# Fitting a nanobody to a toxin surface of mixed charge

This site asks a binder to satisfy opposite charges at once. It has a helical face rich in acidic residues, a strand carrying arginines, and hydrophobic side chains scattered among the charges. The target is the cytotoxic translational repressor of a toxin-antitoxin stability system from Pseudomonadota.

Target sequence: MDRPVAGGIRITRVRTTKRFEKDYKKLPDVIKDQVDICLRLLLDDPMPGRLRFEKLNGYRNPNIYSIHVTRNHSHKLTLEIEDNVATLRRVGTHKTIDRSP

Starting nanobody (VHH): EVQLQASGGGFVQPGGSLRLSCAASGATFSIRLMGWFRQAPGKEREFVSAISLTSGNTHYYADSVKGRFTISRDNSKNTVYLQMNSLRAEDTATYYCAWQAFDPGGDLEIYWGQGTQVTVSS

Predicted complex (target, then binder):
Amino acid sequence: MDRPVAGGIRITRVRTTKRFEKDYKKLPDVIKDQVDICLRLLLDDPMPGRLRFEKLNGYRNPNIYSIHVTRNHSHKLTLEIEDNVATLRRVGTHKTIDRSP
Amino acid sequence: EVQLQASGGGFVQPGGSLRLSCAASGATFSIRLMGWFRQAPGKEREFVSAISLTSGNTHYYADSVKGRFTISRDNSKNTVYLQMNSLRAEDTATYYCAWQAFDPGGDLEIYWGQGTQVTVSS
């Protein structure tokens, strides 16, 4: 039985940006590894709970969403969603990303 | 153009083991992730396992294969392996290797190799 249309957010495509790639380039290799896995997990239906996908309060036009890259909460990644397409915004330490998503 | 050569399939009895391999060649941009998918007759292609290629130390597995399958890579080659142990009839499928990268336009794309048949039967 197919999931109802009014269910949770689905991501079917992922796009990067120059800003995201600049952030990614600065990451330690072990964090880059975890980002790459998390990008694959964004495409799962349903998205795994380990990502702690959430909408960030106070942002709209566009809405901004975040996931946790690491289990210890050290790194986060932000994205925008339109038409089931996730456009990657930032990745970095949770402090940096919370200040400037 | 990227070429993916998957091999190592075959017939095996339940409880047996197989090792699949997949080599990537011809890539013009950085591969970030390689992995395995499988498709059984009448079913959609499903994810099996993936390994990050940045350092090669991060893996993940579909729940249905955890503890039985191990993904690894050869650090001197763009080659990944899938060691499949404790095989069951429900593991019967065509296994595809794949790799993931952002294309020049910024889209995350999955590139597929040809499949290799794994048949688990008494």

All structures and binding changes here come from a model's assessment of each variant's interface, and none is measured. Numbering is sequential along each chain, with no antibody scheme. Mutations are always in the binder, and the parent is the best design so far.

## Design 1: S52G, Q100E, D107E

In the starting binder, CDR2's S52 hydrogen-bonds to target D33. In CDR3, Q100 grazes target D36 and R40, and D107 forms salt bridges with target R13 and R15.

The combination is predicted to be beneficial and becomes the parent. E100 gains a salt bridge to target R40, E107 keeps both arginine partners, and binder R32 picks up target D36. G52 loses its hydrogen bond, but neighboring T54 makes one to target D33. The added charge pairing plausibly explains the gain.

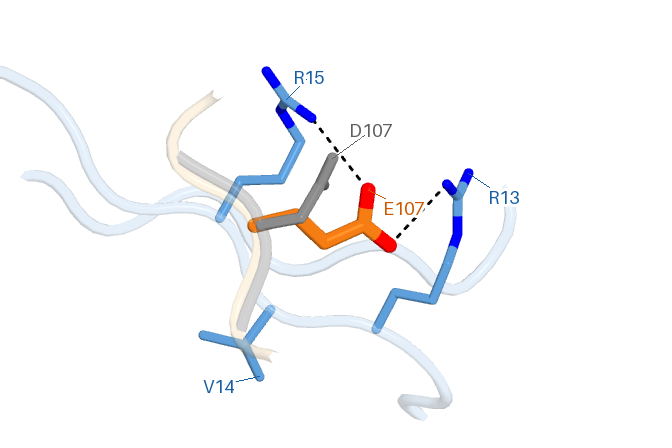
D107E beside target R13, V14 and R15, with the old side chain gray, the new one orange and target residues blue. Only one of the repeated predictions is pictured each time, with dashes for its possible hydrogen bonds; only those that persist from model to model count as bonds in the text.

## Design 2: T54R, S55D, T58V

In CDR2, T54 and S55 both hydrogen-bond to target D33, while T58 rests against target D33, Q34 and I37.

Predicted affinity rises, and all three mutations carry forward. R54 forms salt bridges with target D33 and D36 and hydrogen-bonds to target Y24. V58 stays against the helix, while D55 has no stable contact. A long, positive side chain reaching the acidic patch is the likeliest contributor, though it is not tested alone.

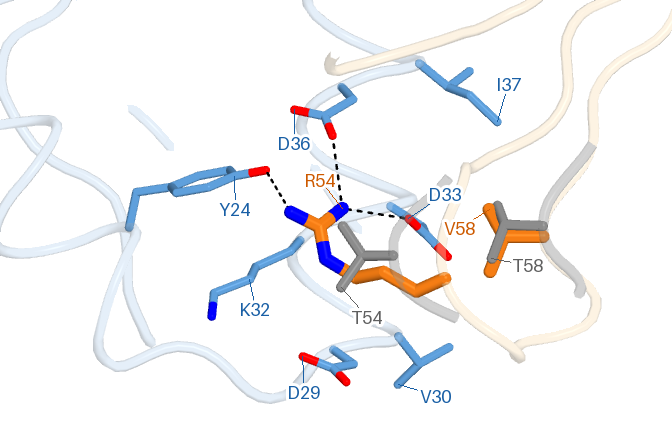
T54R and T58V with target Y24, D33, D36 and I37.

## Design 3: L33F, F102P, E107G

CDR1's L33 lies against target D36, I37 and R40. In CDR3, F102 nestles among target V14, R15, T16 and L39, and E107 pairs with target R13 and R15.

This set is predicted to be severely damaging. P102 makes no lasting contact, G107 loses both salt bridges, and F33 leaves target D36. A new bridge from binder E109 to target R13 apparently cannot compensate.

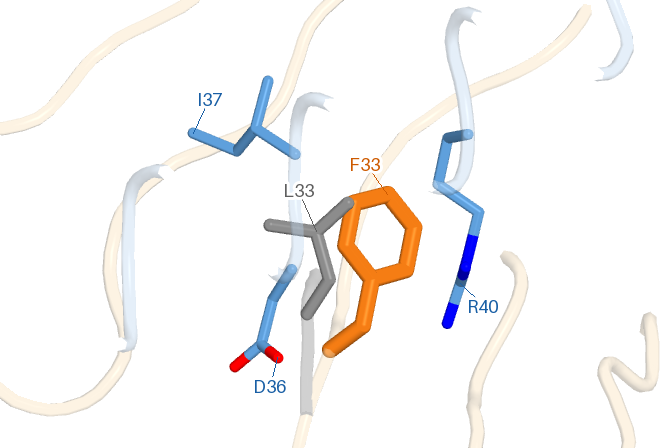
L33F beside target D36, I37 and R40.

## Design 4: F102I, G105W

The parent, still design 2, packs F102 between the target strand and target L39, while G105 makes a backbone hydrogen bond to target R15.

The pair is expected to hurt. I102 only brushes target T16, W105 loses the hydrogen bond, and binder R32 loses its bridge to target D36. Isoleucine is hydrophobic but probably lacks the ring's reach.

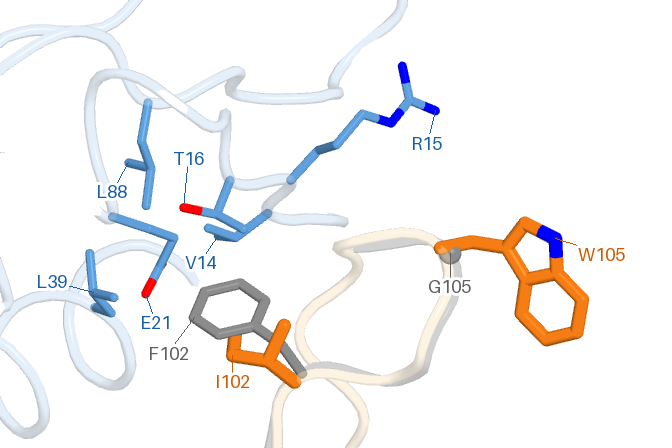
F102I and G105W with target V14, R15, T16 and L39.

## Design 5: R54G, G105R, G106L

R54 bridges to target D33 and D36, and the two CDR3 glycines make backbone hydrogen bonds to target R15 and T16.

Predicted affinity falls sharply. The binder cannot be placed reliably, so there are no new contacts to interpret. Removing the arginine while restricting a glycine-rich loop may disturb two attachment points at once.

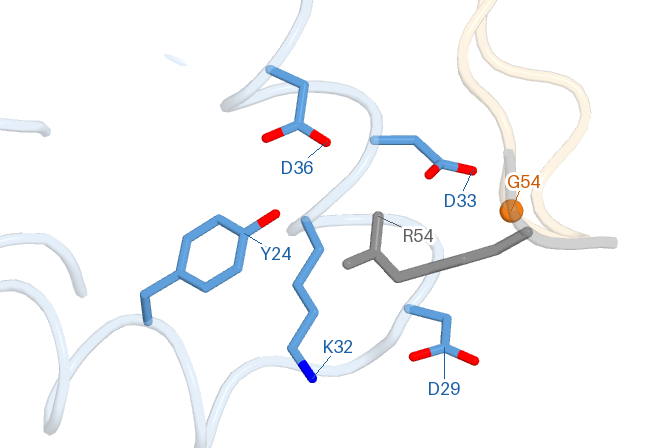
R54G with target Y24, D33 and D36.

## Design 6: R32V, G105S

CDR1's R32 forms salt bridges with target E21 and D36 and leans on target Y24. G105 bonds to target R15.

These mutations are predicted to diminish binding. S105 preserves the backbone bond, but V32 touches only target D36, and binder F102 slips off target V14 and R15. The missing salt bridges are a likely cost.

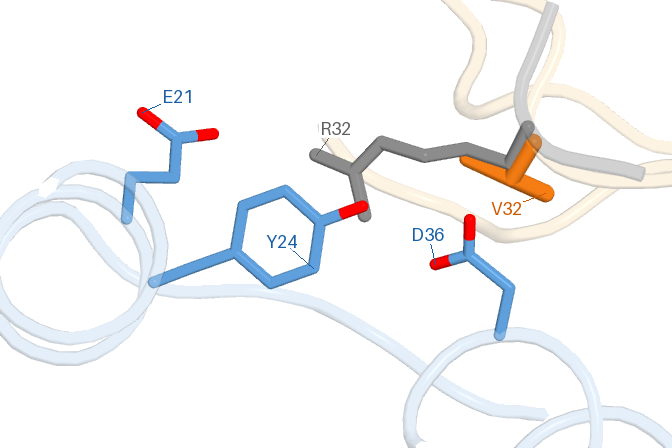
R32V near target E21, Y24 and D36.

## Design 7: F102I, E107D

F102 covers target V14, R15, T16 and L39. E107, here returned to its starting identity, pairs with target R13 and R15.

The change is predicted to be deleterious. D107 retains both bridges, whereas I102 again sheds most packing and binder R32 again loses its bridge to target D36. Together with design 4, this casts suspicion on F102I.

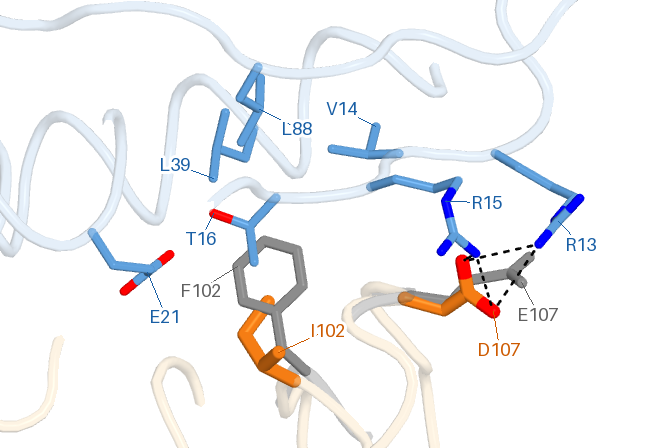
E107D and F102I with target R13, R15, T16 and L39.

## Design 8: R32W, L53N, V58H

R32 pairs with target E21 and D36. In CDR2, L53 makes a backbone hydrogen bond to target D33, and V58 contacts target D33 and Q34.

The trio is expected to hurt badly. W32 and N53 keep only glancing contacts, and H58 shifts to target V30. Binder L33 and F47 also lose target R40, and binder Y60 loses target L41, suggesting that the disruption spreads into the framework.

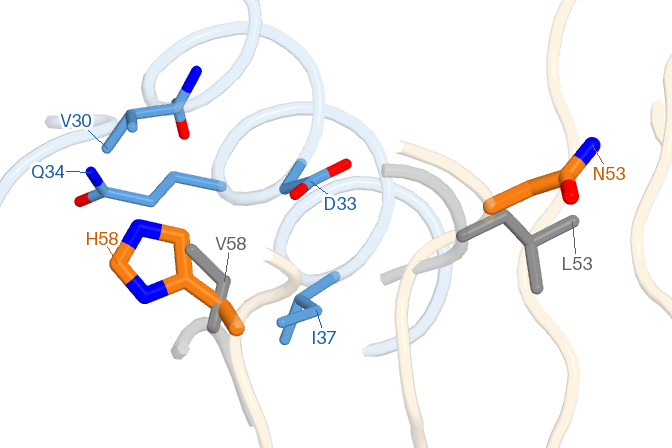
V58H and L53N beside target V30, D33 and Q34.

## Design 9: G56D, V58M, G105S

CDR2's G56 has no consistent partner, V58 sits on target D33 and Q34, and G105 bonds to target R15.

Predicted affinity falls. D56 remains unengaged, and M58 and S105 keep their predecessors' partners, so the contacts do not explain the loss.

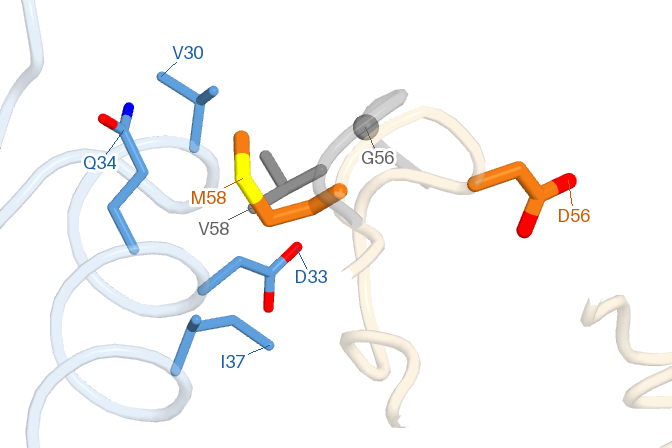
V58M and G56D with target V30, D33, Q34 and I37.

## Design 10: G106L, L108F

In CDR3, G106 and L108 pair backbone to backbone with target T16 and V14, respectively. L108 also packs against that valine.

The result is predicted to be strongly deleterious. Both bonds survive, and the larger side chains add contacts with target T16 and L43, but binder G105 loses its bond to target R15. The extra bulk may strain the loop.

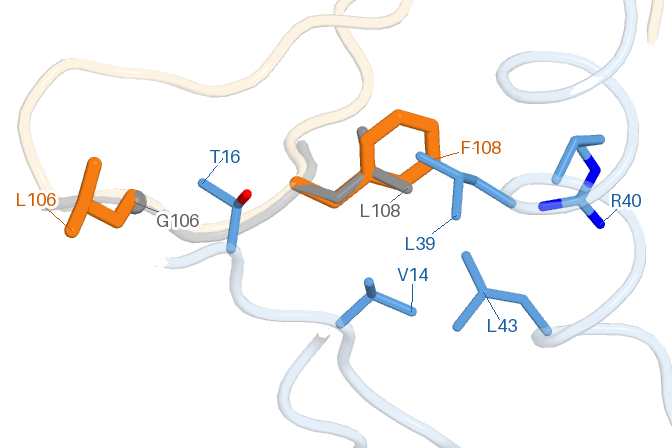
L108F and G106L near target V14, T16 and L43.

## Design 11: G56R, V58I, F102V

G56 makes no stable contact, V58 meets target D33 and Q34, and F102 spans target V14 through T16 and L39.

This combination is predicted to diminish binding. R56 finds no partner and I58 adds target V30. V102 hardly reaches target T16, and binder R32 loses its bridge to target D36. The resemblance to F102I points toward the missing ring.

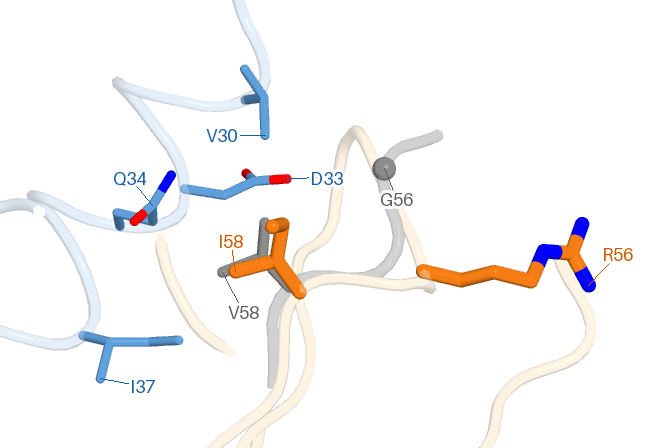
V58I and G56R beside target V30, D33 and Q34.

## Design 12: L33V, L53N, F102T

L33 contacts target D36, I37 and R40, L53 bonds to target D33, and F102 lies against the target strand.

A steep fall in affinity is predicted. V33 no longer reaches target R40, N53 loses its backbone bond, and T102 merely skims target T16. Contacts thin in all three CDRs, so the cost is probably shared.

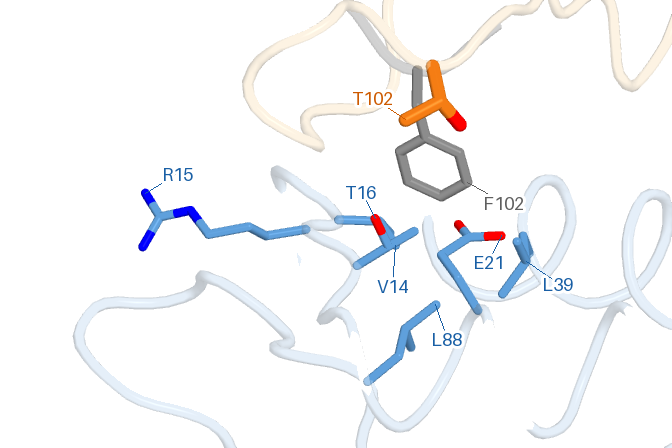
F102T with target V14, R15, T16 and L39.

## Design 13: L33R, R54Y, G106R

L33 rests on the target helix, R54 pairs with target D33 and D36, and G106 bonds to target T16.

These mutations are predicted to be highly damaging. Y54 retains packing but cannot form salt bridges, and binder R32 loses target E21. R106 keeps its backbone bond while neighboring G105 loses its own. R33 hydrogen-bonds to the backbone of target D36, but its charge may be unwelcome beside target R40.

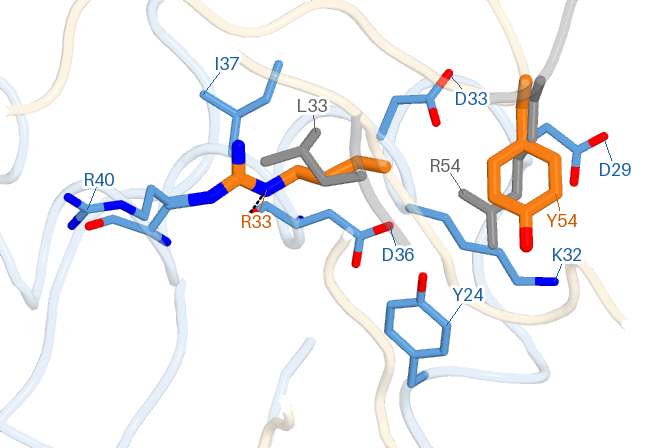
R54Y and L33R with target Y24, D33, D36 and R40.

## Design 14: R32L, L33Q, E107V

R32 pairs with target E21 and D36, and E107 with target R13 and R15. L33 touches target D36, I37 and R40.

Predicted affinity drops far below the parent's. L32 and V107 retain some packing without the salt bridges, and Q33 holds only target I37. Hydrophobic contact seems a poor substitute for charge pairing here.

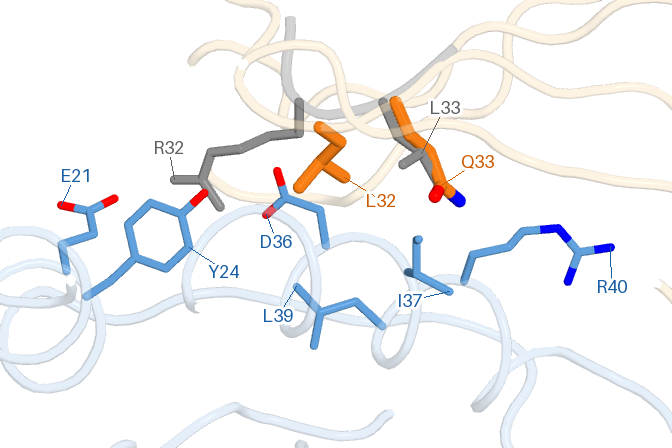
R32L and L33Q near target E21, D36, I37 and R40.

## Design 15: L33F, G52A

L33 lies across target D36, I37 and R40, while G52 scarcely meets target D33.

The pair is expected to hurt greatly. A52 gains packing against target D33, but F33 keeps only target R40. As in design 3, the ring seems to fit the helix less well than leucine, although alanine could also contribute.

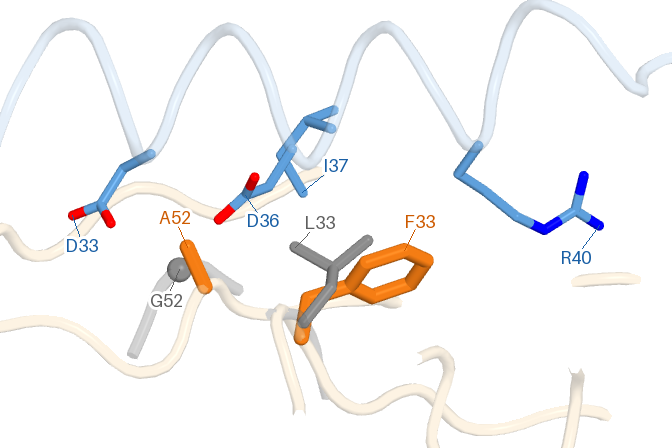
L33F and G52A beside target D33, D36, I37 and R40.

## Design 16: R32Y, L33D, V58P

R32 bridges to target E21 and D36, L33 covers target D36, I37 and R40, and V58 contacts target D33 and Q34.

Binding is predicted to diminish drastically, and no trustworthy bound arrangement emerges. Possible causes include making CDR1 more negative beside an acidic surface and constraining CDR2 with proline.

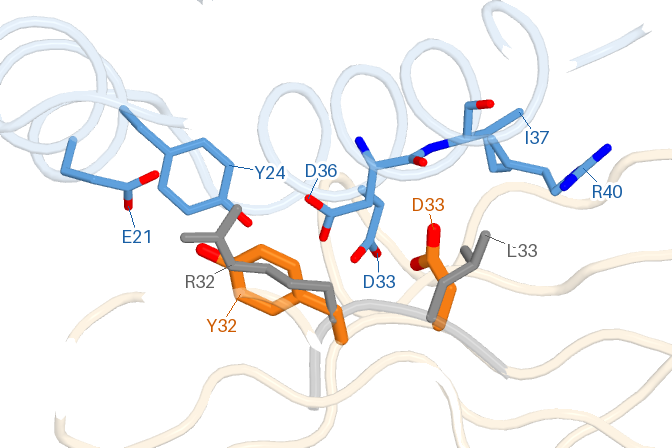
L33D and R32Y laid onto the parent's pose, with target E21, Y24, D36 and R40.

## Design 17: L53H, F102Y

L53 makes a backbone bond to target D33, and F102 sits among target V14, R15, T16 and L39.

The substitutions are predicted to be deleterious. H53 loses its bond, Y102 packs only against target T16, and binder G105 loses its bond to target R15. Aromaticity alone may be insufficient, perhaps because the hydroxyl is hard to accommodate.

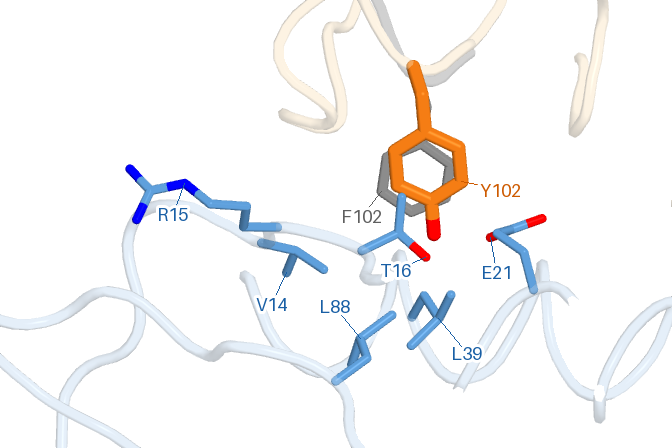
F102Y with target V14, R15, T16 and L39.

## Design 18: R32M, F102M

R32 engages target E21, Y24 and D36, while F102 contacts target V14 through T16 and L39.

Predicted affinity falls a long way. M32 keeps only packing against target D36, and M102 only against target T16. Methionine's length apparently replaces neither a positive charge nor a flat ring.

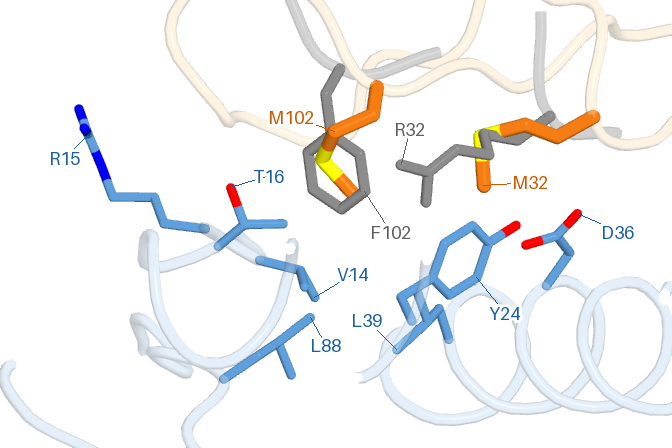
F102M and R32M near target T16, Y24, D36 and L39.

## Design 19: P104S, I110T

Both positions are in CDR3, and neither makes a stable target contact in the parent, design 2.

The pair is predicted to boost binding and is kept. S104 remains unengaged and T110 only grazes target R40, so direct contacts do not explain the gain. Replacing proline might let the loop settle more comfortably.

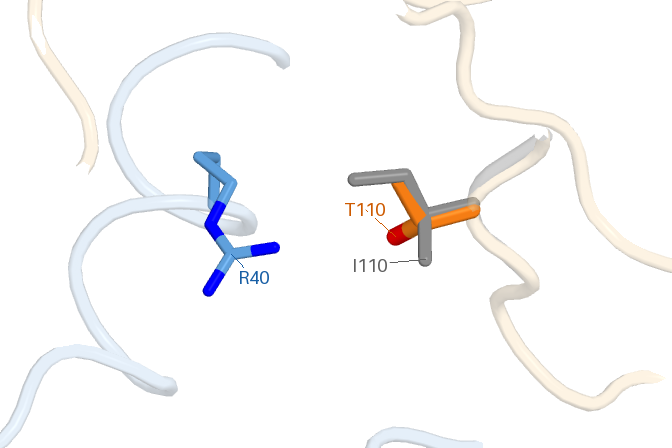
I110T beside target R40.

## What this target wants from a binder

Design 19 is the best overall, with predicted binding far above the start's. It carries S52G, T54R, S55D, T58V, Q100E, P104S, D107E and I110T.

Final sequence: EVQLQASGGGFVQPGGSLRLSCAASGATFSIRLMGWFRQAPGKEREFVSAIGLRDGNVHYYADSVKGRFTISRDNSKNTVYLQMNSLRAEDTATYYCAWEAFDSGGELETYWGQGTQVTVSS

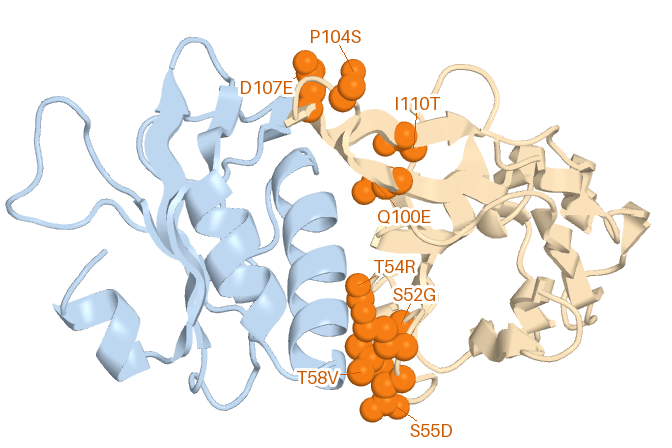
The final complex, with the target pale blue, the binder pale orange and side chains that differ from the start as orange spheres.

The predictions favor matching charge patch by patch. Binder arginines at 32 and 54 serve target E21, D33 and D36. Acidic side chains at binder 100 and 107 meet target R40 and the R13/R15 pair, respectively.

They also favor specific hydrophobic shapes: leucine at binder 33 against the helix and phenylalanine at 102 between the strand and target L39. Framework F37, F47 and Y60 together cover target I37, R40 and L41. Binder G105, G106 and L108 supply backbone hydrogen bonds along target V14 through T16.

The predictions argue against neutralizing the paired charges, replacing binder L33 or F102, or adding bulk at 105, 106 and 108. Loop positions with little target contact can matter in either direction. Because every design changes several residues, each single-position preference remains an inference.